# Designing a minibinder against bacterial dihydrofolate reductase

A phenylalanine sits on a loop of bacterial dihydrofolate reductase, its aromatic ring set among prolines and arginines. That loop, a nearby helix and a few other loop residues form the site addressed here by a helical minibinder of 65 residues.

Target sequence: MIGLVWAQASNGVIGRDGTLPWHLPEDLKHFRTLTAGTTVLMGRRTWESLPPRFRPLPGRRNLVLSRSQQEGVETFPDLRQALAVASGDVWVIGGAAVYQAALPFADRIVVTEIREAFEGDTRAPELRRPPDSVGDWQESSTGLHYRFLNWDGHSAEKAP

Starting binder sequence: MSFAELYAYLFSPERQKERKEFLKKVDDDNIFKAAKEYVKKYFNIDDEDKLDKIAYMMIMFYYLL

Here is the predicted structure of the unmutated complex.
């Protein structure tokens, strides 16, 4: 199974200066629940954005897309080579270019939608069909409002 | 205590175990408030933005490590 997971603001922002522009503890827990014991796949910029103690993310096989070898992690020059060695469940965790490249392979897309808008320099890929499930709006302990969206099955991405 | 000293304290390997045991007992709905109270209790931080950032990093280490 190949899944994509991200959180996005109402204006589509997923990042600013290599970090998330919000505090959302509930999304951190959700991310752990989805990815623990699996393989995580990310671009070089996302890898570099992790604080050193999260490199690699523990309890997960970490795969990084980069043309140059990255110290201490399995590195691949492109998505297909990384997917060829992955086994079990794989979660793509960013960034925007990697999400876009992975869309044709996605069996699942899981999105945390944040009601509030944020300034940012990186945006989510556009999905061409509505989610298969939409969770209820919830209020974070930080005061933000969020919900979980799911796309399931083959061609969760660009069809039709 | 300076921000750099607080950061080193909160993210040392020994203190990770203490933070995990503290947060493990807290309901998810209260985790941000509890983390802020924990950091404030030990460090007399007046800056709410700094307090929020440190508390969020504590939670991030709890969930992702």
């Amino acid at each position: 199974m190949i899944g994509l997971v991200w959180a996005q603001a109402s204006n589509g922002v997923i990042g600013r200066d290599g970090t998330l522009p919000w505090h959302l503890p509930e999304d951190l827990k959700h991310f752990r629940t989805l990815t623990a014991g699996t393989t995580v796949l990310m671009g070089r910029r996302t890898w570099e954005s992790l604080p050193p103690r999260f490199r690699p993310l523990p309890g997960r096989r970490n795969l990084v897309l980069s043309r140059s070898q990255q110290e201490g992690v399995e590195t691949f020059p492109d998505l297909r080579q990384a997917l060829a060695v992955a086994s079990g469940d794989v979660w793509v965790i960013g960034g925007a270019a990697v999400y876009q490249a992975a869309l044709p392979f996605a069996d699942r897309i899981v999105v945390t939608e944040i009601r509030e808008a944020f300034e940012g320099d990186t945006r989510a890929p556009e999905l061409r069909r509505p989610p298969d499930s939409v969770g209820d709006w919830q209020e974070s302990s930080t005061g933000l409002h969020y919900r979980f969206l799911n796309w399931d099955g083959h061609s969760a991405e660009k069809a039709p | 205590m300076s921000f750099a000293e607080l950061y080193a304290y909160l993210f040392s390997p020994e203190r990770q175990k203490e933070r995990k045991e503290f947060l493990k007992k807290v309901d998810d709905d209260n985790i941000f408030k509890a983390a802020k109270e924990y950091v404030k209790k030990y460090f007399n931080i007046d800056d709410e933005d700094k307090l929020d950032k440190i508390a969020y990093m504590m939670i991030m280490f709890y969930y992702l490590l």

All structures and effects on binding described here come from prediction, with none measured at the bench. Each candidate is made from the best design so far, the baseline, and compared with it. Substitutions are always in the binder.

## 1. Leu64 to Lys

Leu64, at the end of binder helix 4, lies against the target's Phe31, Arg32 and Phe54, the loop phenylalanine, while its backbone hydrogen-bonds to target Arg60. With Lys here, the design is predicted to be a far poorer binder than the baseline, and it is dropped. It has no reliable placement on the target, plausibly because a charge is costly to bury among aromatic rings.

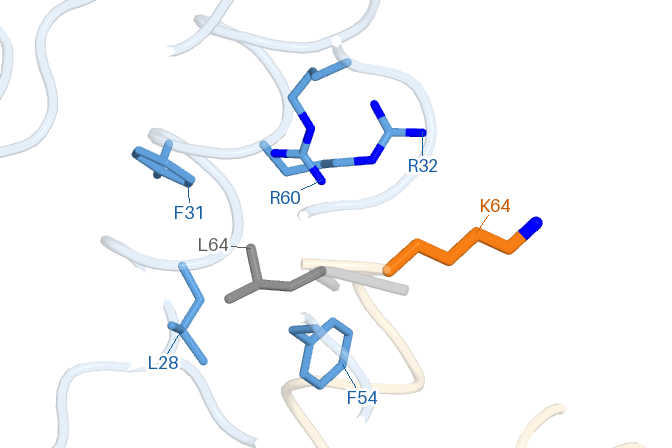
Leu64 to Lys, with the old side chain gray, the new one orange, and target Leu28, Phe31, Arg32, Phe54 and Arg60 blue. Dashes in these pictures mark polar contacts in a single prediction; a bond that most other predictions lack is treated as absent in the text.

## 2. Tyr63 to Glu

Next door on helix 4, Tyr63 rests on the target helix at Pro25, Leu28 and Lys29. Setting the Glu variant against the baseline, the predicted advantage goes heavily to the baseline. No dependable complex emerges. Glu could in principle pair with target Lys29, but it probably cannot replace the broad surface of a ring.

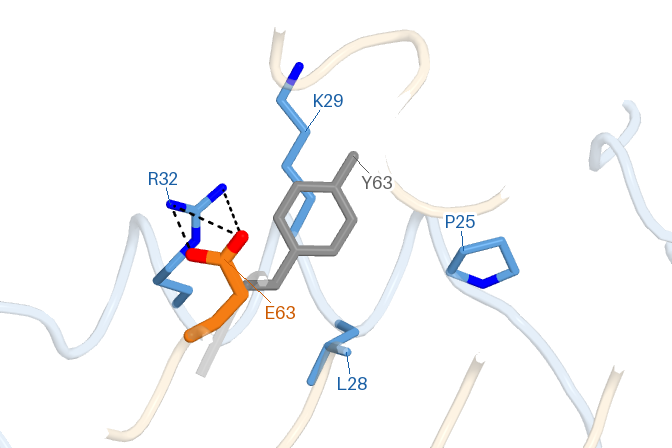
Tyr63 to Glu, beside target Pro25, Leu28, Lys29 and Arg32.

## 3. Tyr56 to Lys

Tyr56, earlier in helix 4, contacts target His23, Leu24, Pro25 and Leu28 and hydrogen-bonds to the backbone of that Leu24. Changing it to Lys is predicted to render the binder far less potent, so Tyr stays. The bound arrangement becomes uncertain. A flexible, charged chain is presumably a poor substitute for a rigid ring that both covers nonpolar surface and positions a hydroxyl.

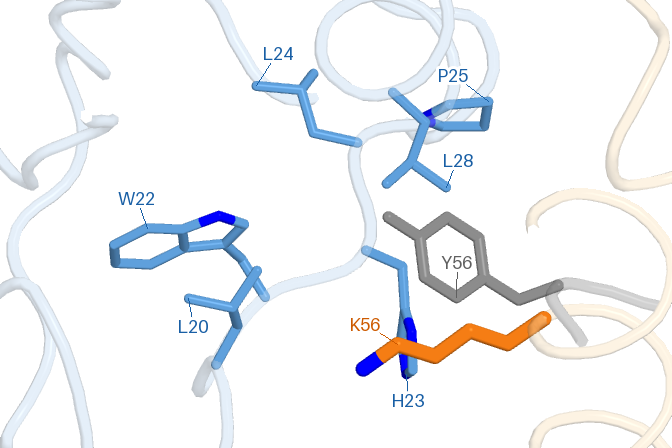
Tyr56 to Lys, with target Leu20, Trp22, His23, Leu24, Pro25 and Leu28.

## 4. Asp28 to Phe

Asp28, in a binder loop, leans on target Lys29 and forms a salt bridge with it. Against the target, the Phe variant is predicted to perform far worse than the baseline and is set aside. Its position is too uncertain to read contacts from. Phe cannot make the salt bridge, a likely part of the cost, and its bulk may also disturb the loop.

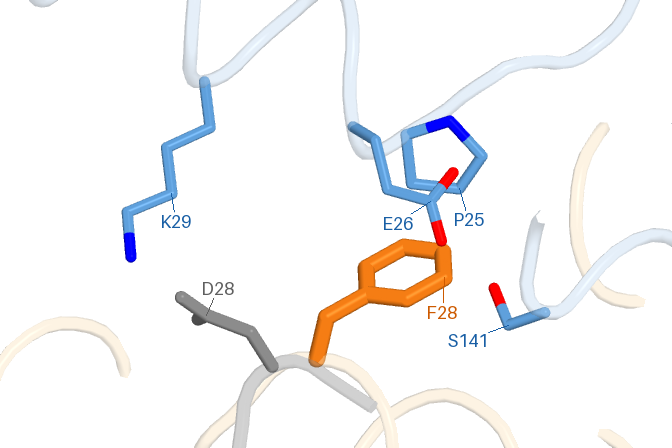
Asp28 to Phe, overlaid on the earlier design's pose, with target Pro25, Glu26, Lys29 and Ser141.

## 5. Phe32 to Trp

Phe32, on binder helix 3, meets a target loop at Ser141 and Thr142. With Trp in its place, the design is predicted to be a better binder and becomes the baseline.

Trp32 keeps those partners and also reaches target His23, suggesting that the larger indole bridges separate loops of the site. Elsewhere, binder Phe3, Tyr7 and Tyr63 pick up target Pro51, Arg53 and Arg32 respectively, while binder Phe11 loses a backbone hydrogen bond to Arg53. Some of the benefit may come from this wider adjustment.

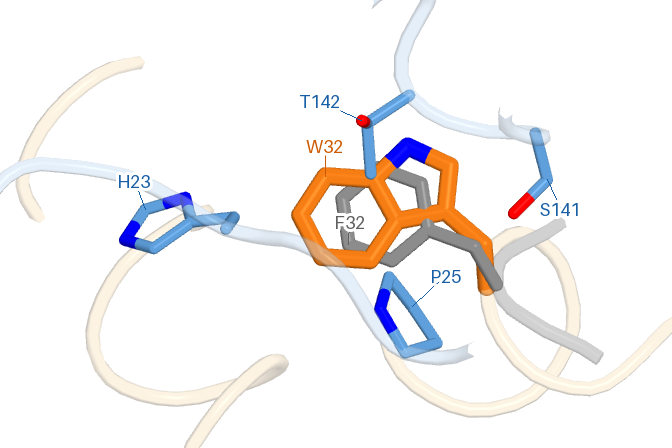
Phe32 to Trp, with target His23, Pro25, Ser141 and Thr142.

## 6. Tyr62 to Glu and Tyr63 to Trp

On helix 4, Tyr62 only grazes target Arg32, whereas Tyr63 now covers target Pro25, Leu28, Lys29 and Arg32. With Glu62 and Trp63 together, the comparison of predicted binding strongly favors the baseline, which stands. The candidate finds no well-defined seat. Trp may be too bulky for the place Tyr63 fills, but the new charge at 62 could also be responsible.

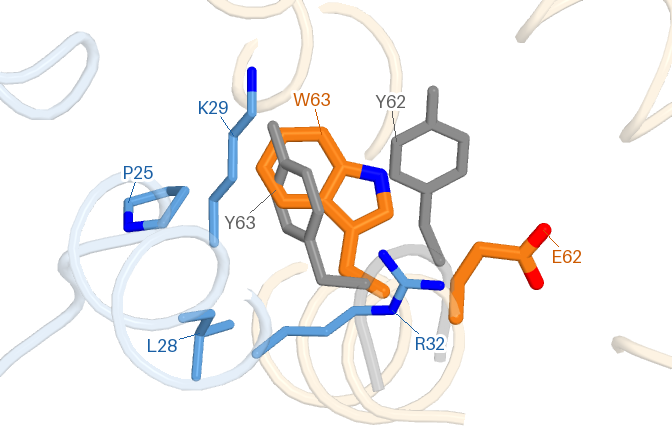
Tyr62 to Glu and Tyr63 to Trp, near target Pro25, Leu28, Lys29 and Arg32.

## 7. Phe61 to Val

Phe61 on helix 4 sits against target Phe54. Replacing it with Val leaves the binder neither more nor less potent in the prediction, and the baseline is kept. Val61 only brushes that target ring, so close packing from this position appears dispensable, perhaps because other binder residues also cover it.

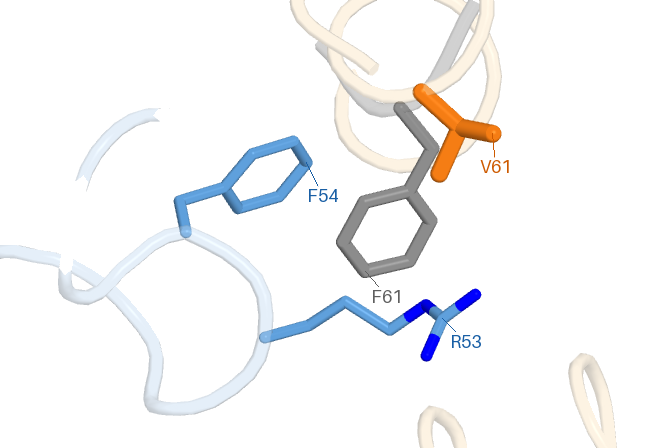
Phe61 to Val, beside target Arg53 and Phe54.

## 8. Phe11 to Tyr and Asp52 to Asn

Phe11 on helix 1 now has no consistent contact with the target, and Asp52 on helix 4 just skims target His23. The variant carrying Tyr11 and Asn52 is predicted to perform far better than the baseline, and both substitutions are carried forward.

The contacts do not explain this. Tyr11 still has no regular partner, Asn52 remains at the fringe of target His23, and binder Tyr63 loses its contact with target Pro25. An added hydroxyl or a removed charge might help the binder's own fold, but neither substitution can be credited separately.

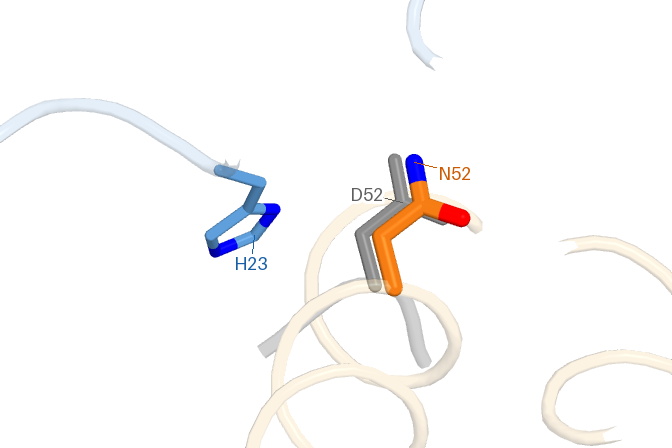
Asp52 to Asn, with target His23.

## 9. Leu65 to Phe

Leu65, the binder's last residue, touches target Arg53, Phe54 and Pro58. Phe here is expected to make a poorer binder than the baseline, so Leu is retained. The new ring meets target Phe54, Leu57 and Pro58. Binder Tyr7 gains contact with target Phe54, but binder Met60 and Leu64 lose theirs, as though the larger terminal residue displaces its neighbors.

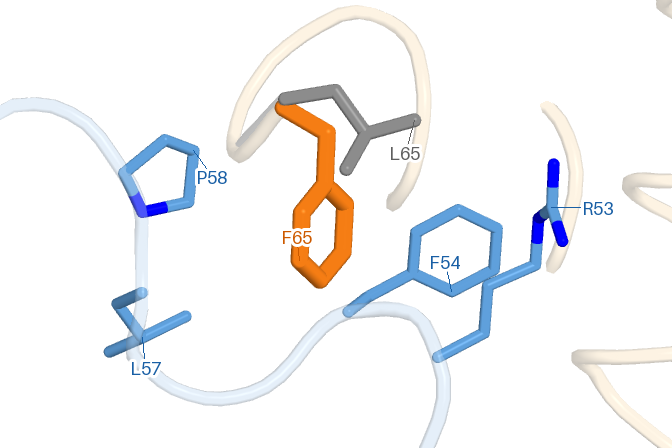
Leu65 to Phe, among target Arg53, Phe54, Leu57 and Pro58.

## 10. Pro13 to Glu and Gln16 to Glu

Pro13, in a binder loop, and Gln16, on helix 2, make no lasting contact with the target. With both changed to Glu, predicted binding is a tie, and the baseline stays. Neither glutamate engages the target, which probably explains why the extra charge is tolerated.

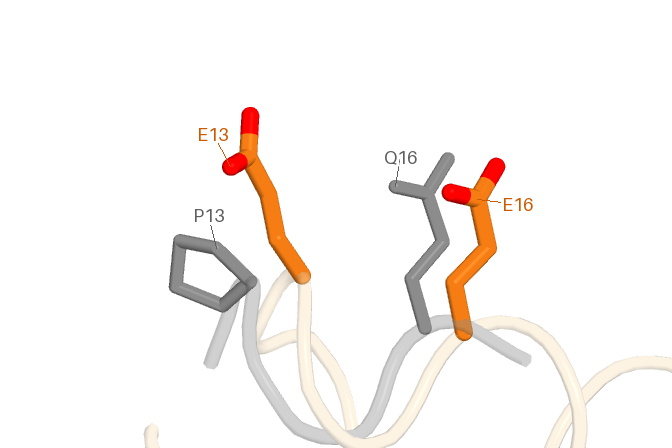
Pro13 to Glu and Gln16 to Glu, with no target residue near enough to draw.

## 11. Asp27 to Pro

Asp27 has no stable target partner, though it shares a binder loop with the salt-bridging Asp28. Pro at 27 is predicted to render the binder less potent and is not adopted.

Pro27 has no stable partner either, yet distant contacts shift. Binder Met57, Phe61 and Leu64 gain target Pro51, Arg53 and Arg32 respectively, while binder Phe3 leaves target Phe54. Proline's restricted backbone may reshape the loop and alter how the helices sit. Added contacts need not mean a better fit.

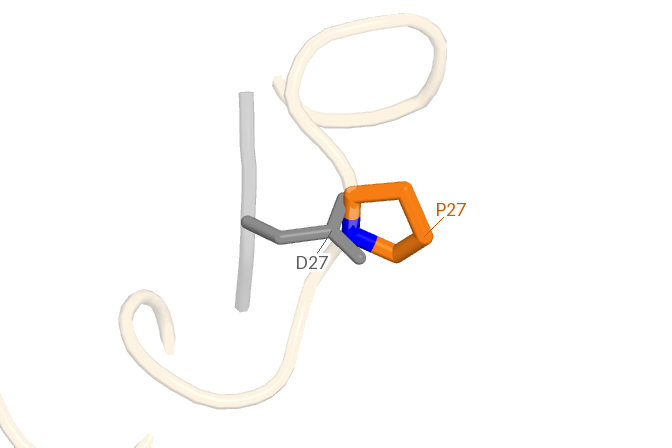
Asp27 to Pro, with no target residue within drawing range.

## 12. Trp32 to Leu

In the current baseline, Trp32 on helix 3 spans target Pro25, Ser141 and Thr142. The Leu variant is predicted to perform far worse, and Trp remains. No trustworthy binding geometry is found. Taken with the earlier gain from Phe to Trp, this suggests that the position needs a broad, flat ring, and that hydrophobicity alone falls short.

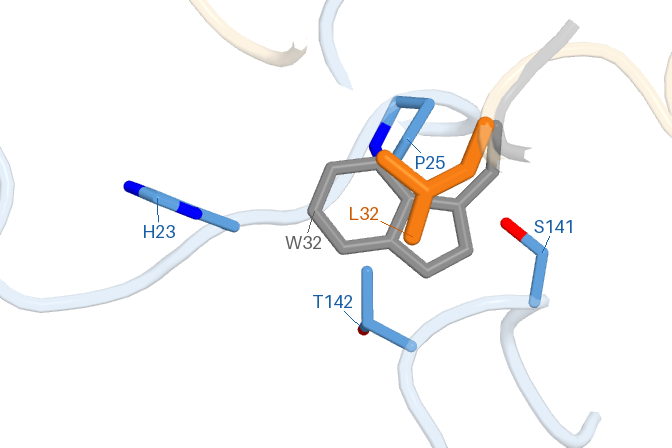
Trp32 to Leu, with target His23, Pro25, Ser141 and Thr142.

## 13. Leu64 to Glu

Leu64 on helix 4 now nestles against target Phe31 and Phe54, its backbone still bonded to target Arg60. With Glu here, the design is expected to be a far poorer binder and is discarded.

Glu64 gives up those interactions for a backbone hydrogen bond to target Arg32. Binder Tyr63 loses target Leu28 and Arg32, while binder Leu65 gains target Leu28 and Phe31, and binder Phe61 gains target Arg53. Both signs of charge have now fared badly at 64, pointing to a need for nonpolar packing despite the nearby arginines.

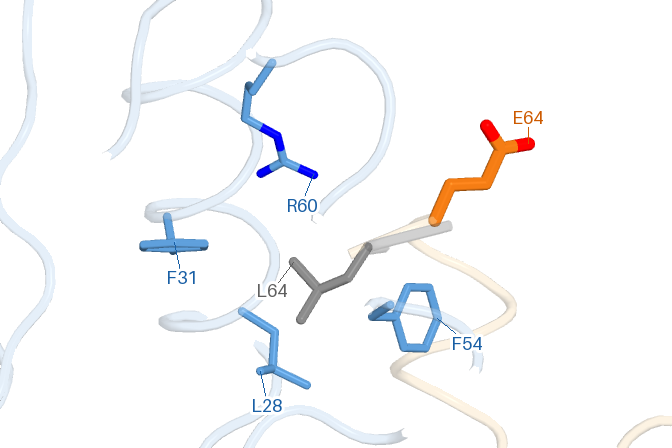
Leu64 to Glu, with target Leu28, Phe31, Phe54 and Arg60.

## 14. Phe3 to Leu and Tyr7 to Trp

On helix 1, Phe3 contacts target Pro51 and Phe54, and Tyr7 lies along target Arg53. Between the baseline and the variant with Leu3 and Trp7, the predicted advantage is with the baseline, so neither is kept. Leu3 scarcely reaches target Pro51, which binder Met60 now touches, and Trp7 stays on target Arg53. Lost ring packing at position 3 is a reasonable explanation, although the paired change leaves that unproven.

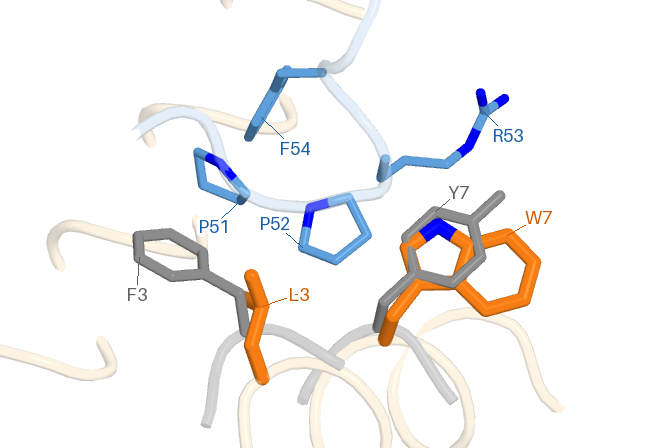
Phe3 to Leu and Tyr7 to Trp, beside target Pro51, Pro52, Arg53 and Phe54.

## 15. Ala4 to Glu

Ala4, also on helix 1, makes no persistent target contact. Changing it to Glu is predicted to render the binder more potent, and this candidate becomes the baseline. Glu4 lies against target Arg53, forms a salt bridge with it and hydrogen-bonds to its backbone. The longer, acidic side chain seems to supply the reach and complementary charge that a methyl group lacks.

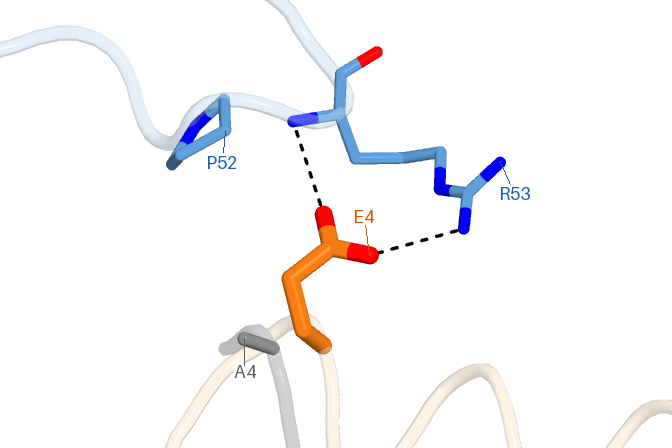
Ala4 to Glu, with target Pro52 and Arg53.

## 16. Pro13 to Glu and Ile59 to Gln

The binder's loop residue Pro13 has no regular target partner, while Ile59 on helix 4 presses against target Pro25. The variant with Glu13 and Gln59 is predicted to perform far worse than the baseline and is dropped.

Glu13 remains unengaged and Gln59 still touches target Pro25. However, binder Tyr56 loses its hydrogen bond to the target's Leu24 backbone, and binder Glu4 loses its packing against target Arg53. Gln59 is the likelier cause, since Glu13 is tolerated in candidate 10, albeit in a different background.

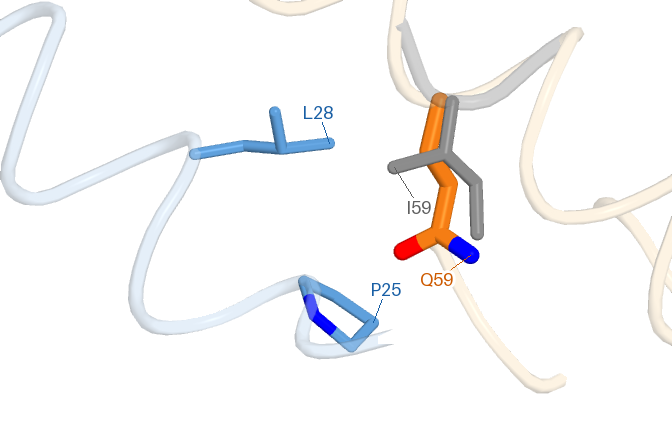
Ile59 to Gln, beside target Pro25 and Leu28.

## 17. Gln16 to Glu

Gln16 on helix 2, without a consistent target contact, now changes to Glu on its own. The design is expected to bind on par with the baseline, which is retained. Glu16 finds no partner either, as suits a position outside the interface.

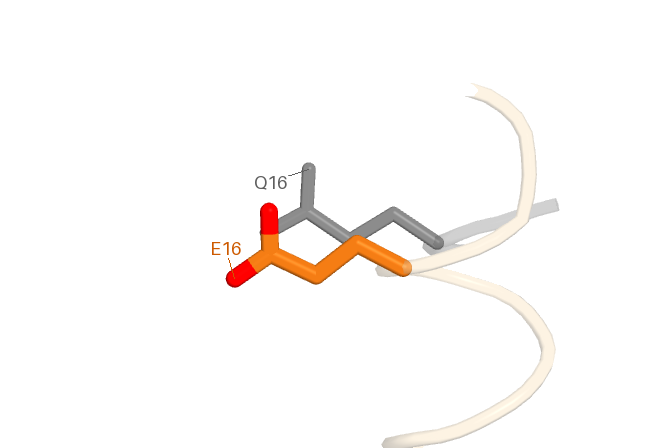
Gln16 to Glu, with no target residue close enough to show.

## 18. Lys24 to Ala and Ile59 to Gln

Binder Lys24 on helix 2 has no sustained target contact, and Ile59 rests on target Pro25. When Ala24 and Gln59 are introduced together, the baseline holds a large predicted advantage and stays.

Ala24 remains unengaged and Gln59 keeps touching target Pro25, so the contacts alone do not explain the loss. Both candidates containing Gln59 fare badly, suggesting that a polar amide suits the proline ring less well than a branched hydrocarbon does. It is never tested alone, however, and Ala24 may contribute.

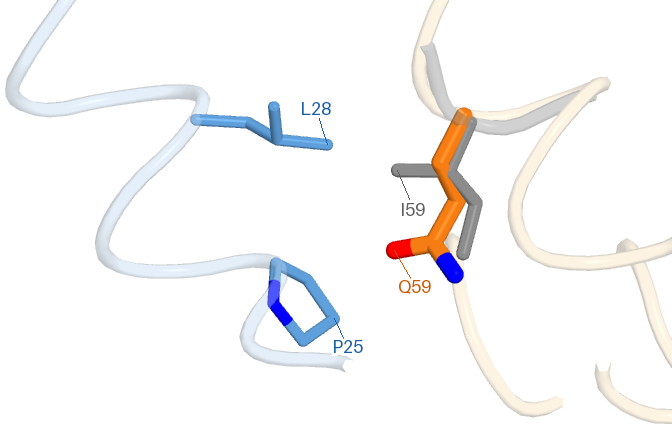
Ile59 to Gln, with target Pro25 and Leu28.

## 19. Ile31 to Val and Leu64 to Phe

Binder Ile31 on helix 3 lightly touches target Pro25. Leu64 sits against target Phe31 and Phe54, with its backbone bond to target Arg60. The variant with Val31 and Phe64 is predicted to perform far worse than the baseline and is not kept.

Val31 retains the light touch. Phe64 spreads over target Leu28, Phe31, Arg32 and Phe54, but the bond to Arg60 disappears, as does the packing of binder Glu4 against target Arg53. An oversized ring may push the helix end out of position, though an effect of Val31 cannot be excluded.

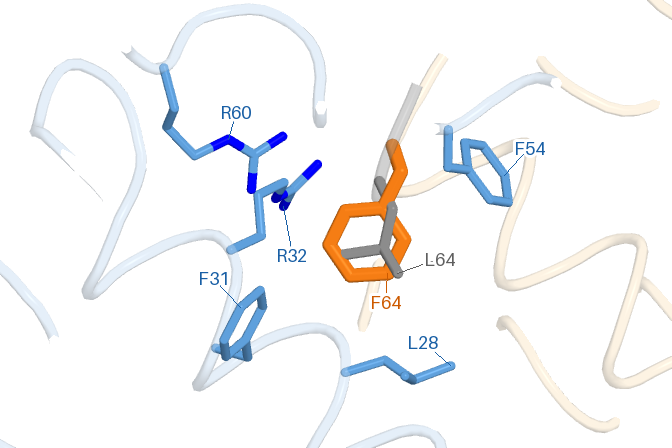
Leu64 to Phe, among target Leu28, Phe31, Arg32, Phe54 and Arg60.

## The final design

The best design overall is candidate 15, which carries Ala4 to Glu, Phe11 to Tyr, Phe32 to Trp and Asp52 to Asn. It is predicted to bind far better than the starting design, and its interface is modelled with confidence.

Final binder sequence: MSFEELYAYLYSPERQKERKEFLKKVDDDNIWKAAKEYVKKYFNIDDEDKLNKIAYMMIMFYYLL

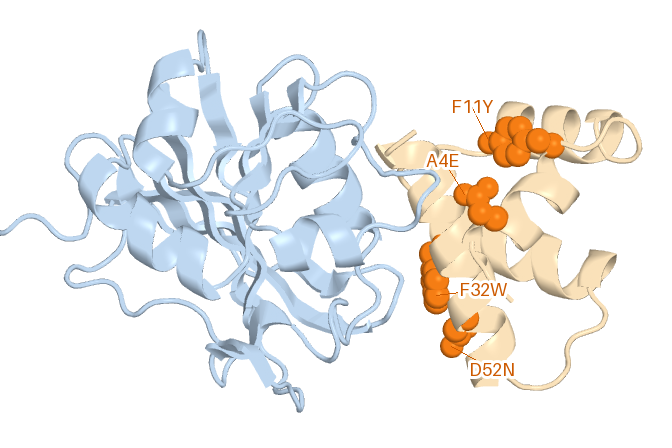
The whole final complex, with the target pale blue, the binder pale orange and the side chains that differ from the start as orange spheres.

## What this target wants from a binder

The predictions favor a largely nonpolar face on helix 4, running from target His23 and Pro25 across Leu28 to Phe31 and Phe54. On the binder, that means Tyr at 56 for packing and a hydrogen bond to the target backbone, Tyr at 63 along the target helix, and probably Ile at 59. Leu is preferred at 64, where the backbone also bonds to target Arg60, and at 65. Binder Met60 belongs to this face but is never varied.

Around that core, the predictions favor a large aromatic at binder position 32, with Trp the best of those tried, and probably a ring at 3. Acidic residues suit the places where they meet a basic partner: binder Asp28 with target Lys29, and binder Glu4 with target Arg53. The binder's Tyr11 and Asn52 are favored as a pair for reasons that remain unclear, while positions 13, 16 and 61 tolerate the changes tried.

The predictions argue against charge at binder positions 56, 63 and 64, Leu at 32, Phe at 28 or 65, and Pro at 27. More tentatively, because the evidence comes from paired substitutions, they also discourage a polar side chain at 59 and extra bulk at 63 or 64.